# Fitting a nanobody to a bacterial metallopeptidase

How does a binder grip a surface where greasy side chains lie among carboxylates? Burying the first is favorable, while burying the second without a polar partner is costly. That is the problem at this site on a bacterial metallopeptidase family protein.

Target sequence: MVNLSQKEFDRMVHLAIRRIPEAIRKQLHNIIITVQRRPSRKLLAELDLPADEPLLGIFQGTPLTERSATVPPLYPDTIFLFQEPLEAMCANLEELQLEIEITVVHEVAHYLGMGEAELAALGYE

Starting nanobody: QVQLQESGGGLVQPGGSLRLSCAASGSNLSLYTLGWYRQPPGKQREWVATITTAGGTAYADSVKGRFAISRDNAKNTVYLQMNDLKPEDTAVYYCNAHLFPPGSWGQGTQVTVSS

Folding the sequences together gives this model.
Amino acid sequence: MVNLSQKEFDRMVHLAIRRIPEAIRKQLHNIIITVQRRPSRKLLAELDLPADEPLLGIFQGTPLTERSATVPPLYPDTIFLFQEPLEAMCANLEELQLEIEITVVHEVAHYLGMGEAELAALGYE
Amino acid sequence: QVQLQESGGGLVQPGGSLRLSCAASGSNLSLYTLGWYRQPPGKQREWVATITTAGGTAYADSVKGRFAISRDNAKNTVYLQMNDLKPEDTAVYYCNAHLFPPGSWGQGTQVTVSS
Repeated sequence: MVNLSQKEFDRMVHLAIRRIPEAIRKQLHNIIITVQRRPSRKLLAELDLPADEPLLGIFQGTPLTERSATVPPLYPDTIFLFQEPLEAMCANLEELQLEIEITVVHEVAHYLGMGEAELAALGYE
Repeated sequence: QVQLQESGGGLVQPGGSLRLSCAASGSNLSLYTLGWYRQPPGKQREWVATITTAGGTAYADSVKGRFAISRDNAKNTVYLQMNDLKPEDTAVYYCNAHLFPPGSWGQGTQVTVSS
């Protein structure tokens, strides 16, 4: 079980982001990435997930495919990472770094409207 | 859109075992964190177990030591091995992945533990 300080976890997030292919990583300058301790019960209920779900991350915002050219988005586009579930699911730092990378990639894919075929072309198959 | 199909449920005596399967068509499950969930009669759906893409696992307290989640990438299938089954394990069991866009719930597979 991995147990990092908040500062150490933030460092791990930066390391994981550097491993993401440039085609995806360049989109992150438009997206806030933030870390929270754990998902709230309200968020889990909104996602139709049980209250004890170990949710690793989630995108909040308007995907580019749904964005209006004339109406600005109501919220900043944000990827939330949940430190406690991520640490609990990983046996070591190498697994944690990989899991953070995959979590971010999946949420950026949501932002971009990217399907599985596009993810596979980038090495996430 | 991923279509997930649960199977392997049935009627079993207390102390028995079952293995549930979660299979996908049109998607590679090895890329996704996948969870098993259950809905007991008259109760809300609850989380049972999760397996990450890196192979990490976590379990609800009520099933720890009795259930095991596993992944077979060659068969594109995730399993839930349920041992030492108890009447309180009676439920419809669902698999779900946090896919893009978020997945929907399928029909599930019924597990009934009764003497």

All structures and outcomes here come from computed predictions, not from measured affinities. Numbering is sequential along each chain rather than following an antibody scheme. Replaced residues belong to the binder, and the residues they contact belong to the target. Each mutant is built on and compared with the reference, the best design so far.

## Threonine 50 to tyrosine, threonine 52 to glycine, phenylalanine 100 to proline

In CDR2, Thr50 and Thr52 rest on target Met89, with Thr52 also meeting Glu99. In CDR3, Phe100 lies against Ala109 and His110. How do these replacements change predicted affinity?

They probably lower it sharply. Tyr50 gains a hydrogen bond to Glu53, but Gly52 hardly reaches its partners and Pro100 meets Leu49 instead. The lost packing may outweigh the new bond.

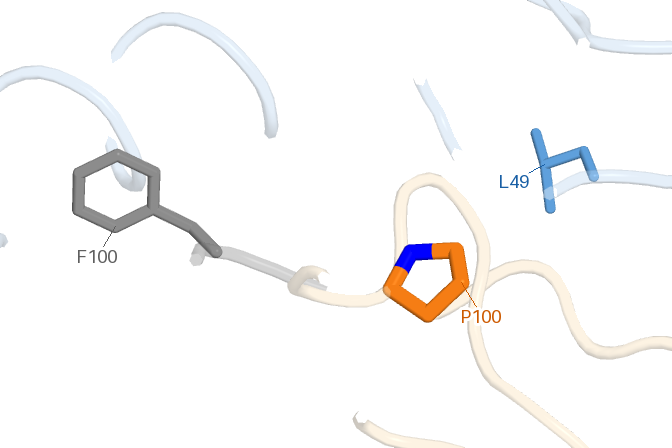
Phenylalanine 100 to proline near target Leu49, with the old binder overlaid on the new pose (old side chain gray, new orange, target blue). These views use one predicted model apiece and draw its polar contacts as dashes; a bond that most other predictions lack is treated as absent in the text.

## Tyrosine 32 to phenylalanine, alanine 58 to valine, phenylalanine 100 to methionine

Tyr32 in CDR1 hydrogen-bonds to target Glu116, Ala58 in CDR2 touches Met89, and Phe100 covers Ala109 and His110. Is this mutant an upgrade or a downgrade?

A predicted downgrade. Val58 keeps Met89, and Met100 keeps only His110. Phe32 lies against His106 and Glu116 but has no hydroxyl to offer the carboxylate, a plausible cost that this mutant does not isolate.

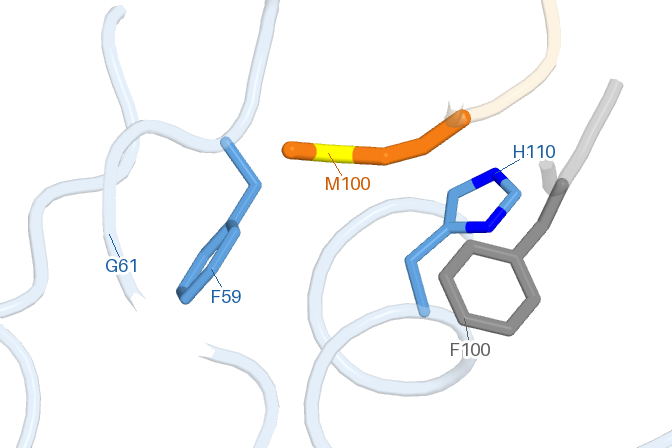
Phenylalanine 100 to methionine near target Phe59, Gly61 and His110, with the old binder overlaid on the new pose.

## Glycine 56 to aspartate, alanine 58 to lysine

Gly56 in CDR2 grazes target Met89, and Ala58 rests on it. Is this mutant worth synthesizing for tighter binding?

No, it is predicted to bind far worse. Lys58 still meets Met89. Asp56 bonds to the Ala91 backbone but sits near Glu95, so repulsion may contribute. Elsewhere, binder Ser27 and Ala54 lose hydrogen bonds.

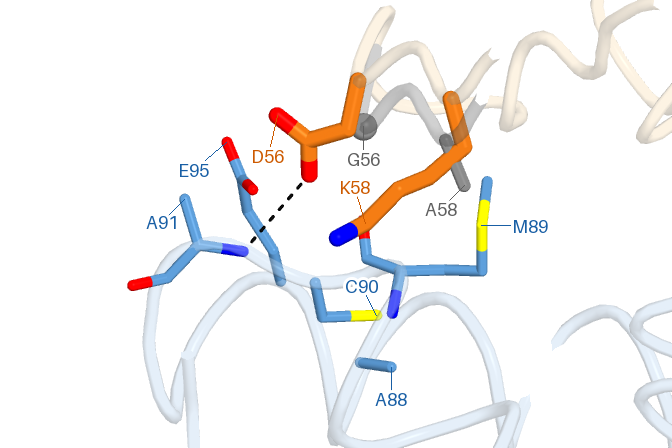
Glycine 56 to aspartate and alanine 58 to lysine, with target Met89, Ala91 and Glu95.

## Serine 30 to alanine, alanine 54 to glutamate, threonine 57 to glycine

Ser30 in CDR1 brushes target Glu125, and Thr57 in CDR2 brushes Met89. Ala54 touches Glu95 and bonds through its backbone to Glu99. What happens to predicted affinity?

It falls steeply, and the model finds no convincing placement. Adding a carboxylate beside two glutamates is a likely culprit, though the other replacements may contribute.

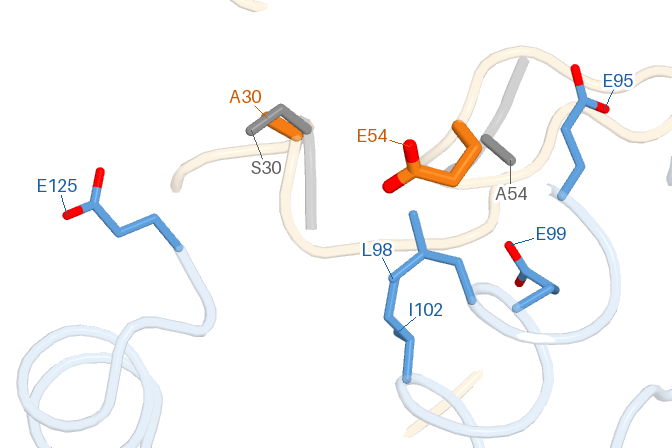
Alanine 54 to glutamate and serine 30 to alanine, with target Glu95, Glu99 and Glu125.

## Glycine 56 to serine

Gly56 makes only glancing contact with target Met89. Does serine make an upgrade or a downgrade?

Neither; the prediction is a sideways move. Ser56 hydrogen-bonds to Glu95 and the Met89 backbone. Perhaps these bonds merely replace ones to water.

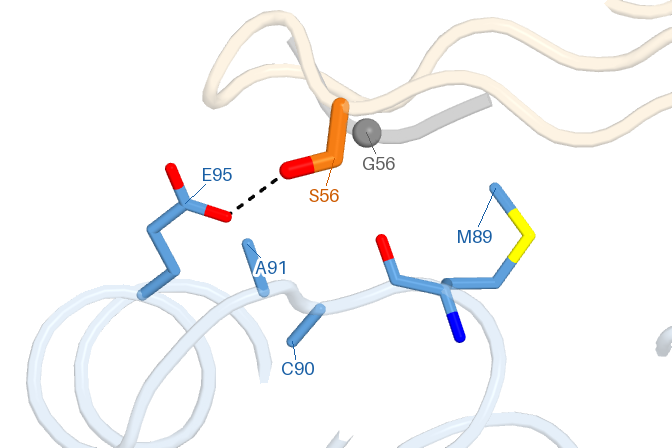
Glycine 56 to serine, with target Met89 and Glu95.

## Proline 102 to glutamine

Pro102 in CDR3 has no lasting contact with the target. Is this mutant worth making for a tighter grip?

No, it is predicted to bind worse. Gln102 finds no steady partner either, so contacts do not explain the loss. Proline may help hold the loop's shape.

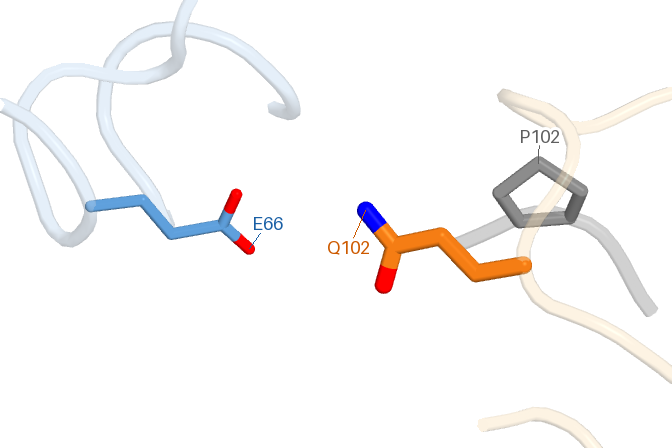
Proline 102 to glutamine, with target Glu66.

## Leucine 31 to glutamate

Leu31 in CDR1 lies against target Tyr124 and Glu125, and its backbone bonds to His106. How does glutamate change predicted affinity?

It probably lowers it. Glu31 keeps the backbone bond and the Glu125 contact but loses Tyr124. This acidic corner seems to prefer a nonpolar side chain to another negative charge.

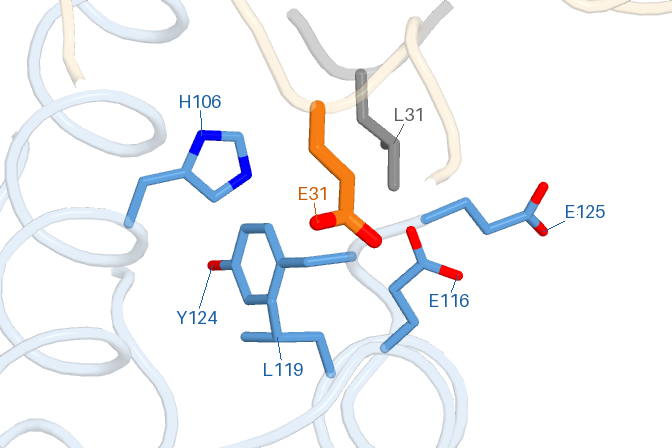
Leucine 31 to glutamate, with target His106, Tyr124 and Glu125.

## Threonine 52 to methionine, histidine 98 to serine, proline 101 to serine

Thr52 sits against target Met89 and Glu99. In CDR3, His98 rests on Leu55 and Pro101 skims His110. Is the mutant better or worse for binding?

A large predicted downgrade, with no reliable pose to inspect. Methionine may crowd position 52, or the serines may loosen CDR3.

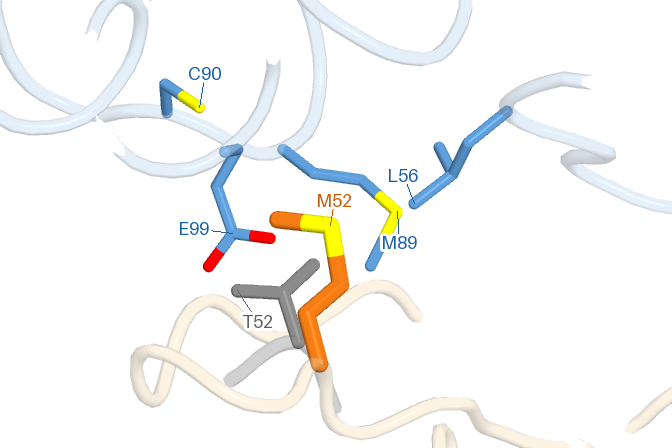
Threonine 52 to methionine, with target Leu56, Met89 and Glu99.

## Threonine 50 to aspartate, alanine 54 to lysine, phenylalanine 100 to tyrosine

Thr50 contacts target Met89, Ala54 meets Glu95 and Glu99, and Phe100 meets Ala109 and His110. Would this mutant repay synthesis?

No, predicted binding is far weaker, and its placement is uncertain. Aspartate seems a poor neighbor for the nonpolar Met89, but blame cannot be assigned to one replacement.

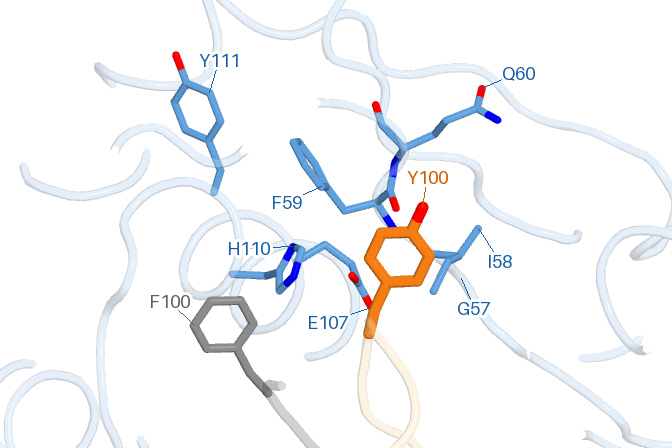
Phenylalanine 100 to tyrosine near target Phe59, His110 and Tyr111, with the mutant overlaid on the earlier pose.

## Alanine 54 to leucine, phenylalanine 100 to methionine, glycine 103 to phenylalanine

Ala54 adjoins target Glu95 and Glu99, Phe100 lies on Ala109 and His110, and Gly103 in CDR3 has no steady partner. How does predicted affinity respond?

It rises, and this mutant becomes the reference. Leu54 reaches Leu98, Glu99 and Ile102, while Phe103 settles on Leu47 and Leu49. Met100 holds no stable contact, so the added hydrophobic packing at 54 and 103 is the likelier source.

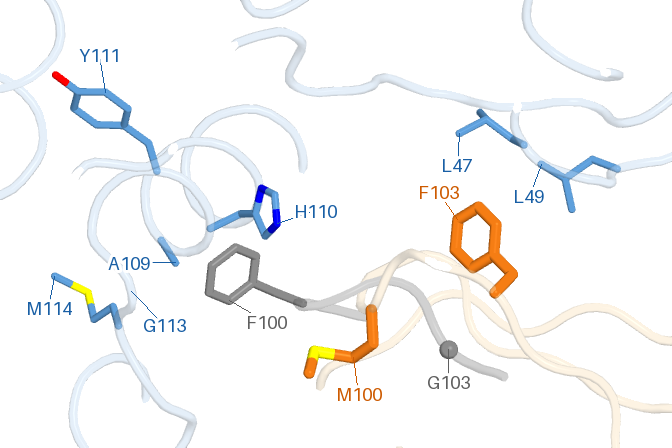
Phenylalanine 100 to methionine and glycine 103 to phenylalanine, with target Leu47, Leu49, Ala109 and His110.

## Alanine 58 to leucine

Ala58 touches only target Met89. Is leucine an upgrade or a downgrade?

A predicted upgrade, and it is carried forward. Leu58 spans Pro54, Ala88 and Met89, apparently filling a nonpolar patch. Valine and lysine, tried earlier alongside other replacements, rested on Met89 alone.

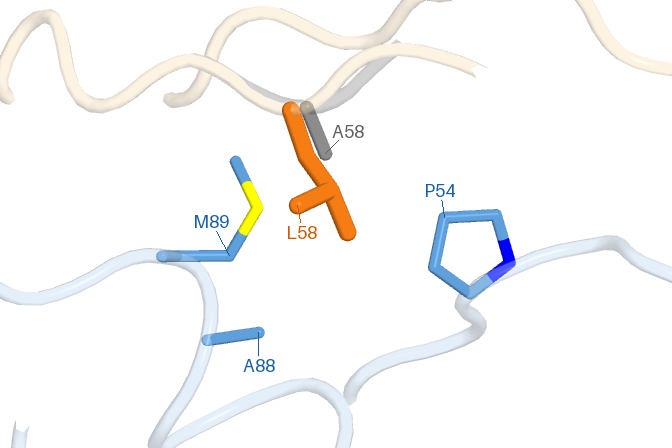
Alanine 58 to leucine, with target Pro54, Ala88 and Met89.

## Tyrosine 32 to phenylalanine, threonine 50 to valine, proline 101 to valine

Tyr32 bonds to target Glu116 and Thr50 rests on Met89. In the current reference, Pro101 lies against Leu47 and Ile58. Is this mutant worth synthesizing?

No, it is expected to bind far worse. Val50 adds Pro54, but Phe32 loses steady contact and Val101 hardly reaches proline's partners. The missing hydroxyl at 32 is again a suspect, along with a looser CDR3.

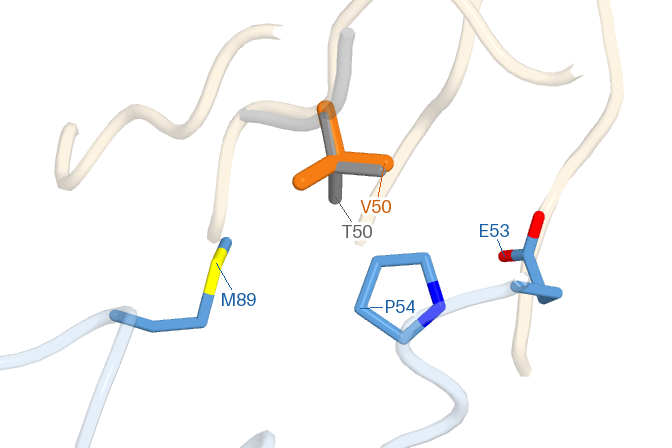
Threonine 50 to valine, with target Glu53, Pro54 and Met89.

## Threonine 33 to valine

Thr33 in CDR1 now only skims target Leu56. What does valine do to predicted affinity?

It probably leaves it about unchanged, so the reference stands. The similarly shaped Val33 skims Leu56 too, suggesting that the hydroxyl contributes little in this pose.

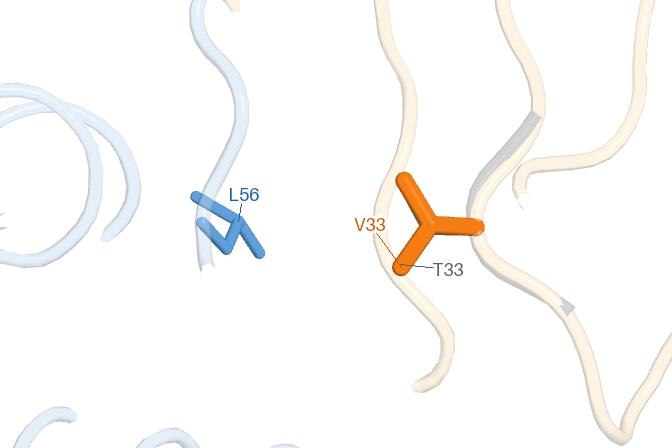
Threonine 33 to valine, with target Leu56.

## Threonine 57 to asparagine, histidine 98 to lysine

Thr57 grazes target Ala88 and Met89, while His98 now hydrogen-bonds to Glu53. Is this pair a step up or down?

A predicted step up, giving a new reference. Asn57 stays peripheral, whereas Lys98 lays its chain along Leu49 and forms a salt bridge with Glu53. That charge pairing probably helps, although the replacements are not tested separately.

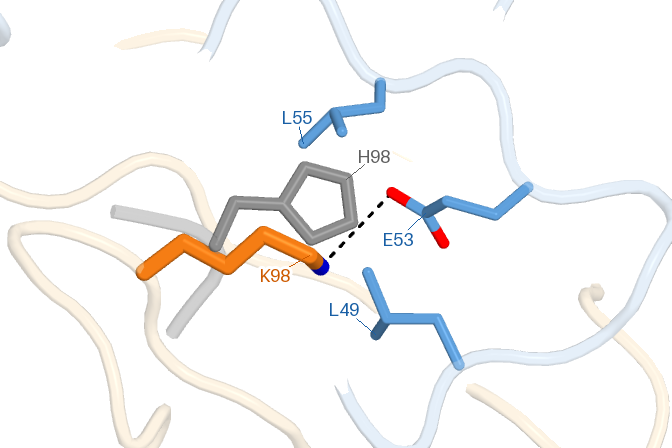
Histidine 98 to lysine, with target Leu49, Glu53 and Leu55.

## Serine 30 to histidine, threonine 52 to lysine, lysine 98 to isoleucine

Ser30 brushes target Glu125. Thr52 touches Met89 and now bonds to Glu99, and Lys98 meets Leu49 and Glu53. Is this mutant worth making?

No, it is predicted to bind much worse, and no dependable pose emerges. Isoleucine cannot form the salt bridge, and lysine may fit poorly at 52 despite the nearby acid.

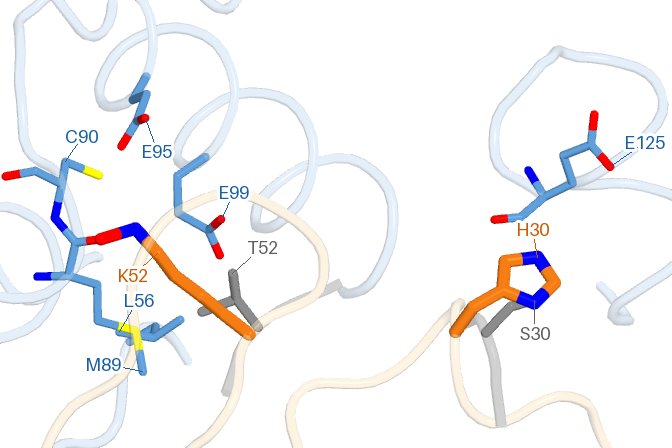
Threonine 52 to lysine and serine 30 to histidine, with target Met89, Glu99 and Glu125.

## Leucine 31 to phenylalanine, leucine 54 to lysine, phenylalanine 103 to tryptophan

Leu31 now touches target Glu116 and Glu125, Leu54 meets Leu98, Glu99 and Ile102, and Phe103 covers Leu47 and Leu49. How does predicted affinity change?

It probably rises, and all three replacements are kept. Phe31 adds Leu119, Ala120 and Tyr124, while Trp103 extends to Leu55 and Ile58 as binder Pro101 leaves that patch. Lys54 retains Leu98 and Ile102, so lysine alone is unlikely to explain its earlier mutant's loss. Broader aromatic packing plausibly drives the gain.

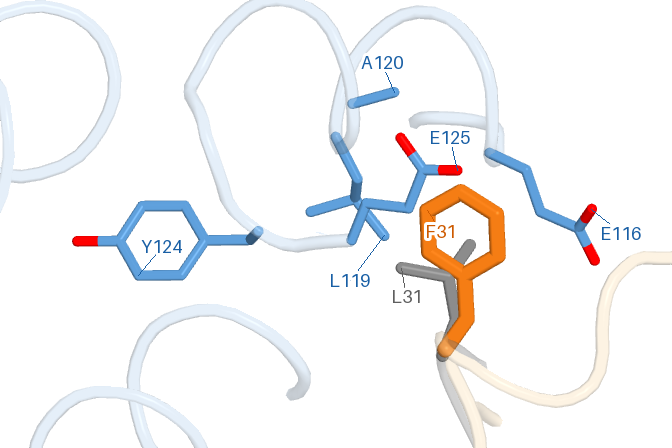
Leucine 31 to phenylalanine, with target Glu116, Leu119, Ala120, Tyr124 and Glu125.

## What this target wants

That last mutant is the best overall, with a confidently modelled interface and far better predicted binding than the start.

Final nanobody: QVQLQESGGGLVQPGGSLRLSCAASGSNLSFYTLGWYRQPPGKQREWVATITTKGGNLYADSVKGRFAISRDNAKNTVYLQMNDLKPEDTAVYYCNAKLMPPWSWGQGTQVTVSS

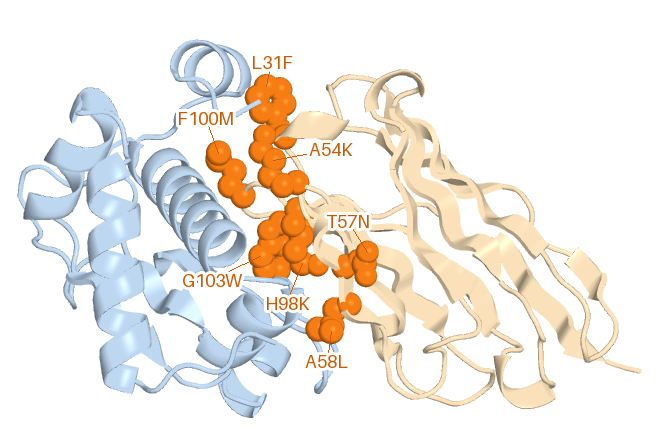
The final complex, with the target pale blue, the binder pale orange and the replaced side chains as orange spheres.

The predictions favor generous nonpolar side chains on the target's hydrophobic patches: an aromatic at binder 103 over Leu47, Leu49, Leu55 and Ile58, another at 31 against Leu119 and Tyr124, and leucine at 58 across Pro54, Ala88 and Met89. At 54, the carbon chain of leucine or lysine can cover target Leu98 and Ile102. Of these gains, only Leu58 is isolated.

They also favor polar partners for the target's acids. Binder Lys98 and framework Tyr37 meet Glu53, framework Arg45 pairs with Asp48, Ser27 and Tyr32 bond to Glu116, and Thr52 bonds to Glu99.

They disfavor new carboxylates on the binder, most clearly at 31 and, among other replacements, at 50, 54 and 56. Binder Pro102 appears worth keeping, as do Tyr32, Thr50, Thr52 and Pro101, though those four change only in combinations. An extra hydrogen bond, as Ser56 shows, need not improve predicted binding.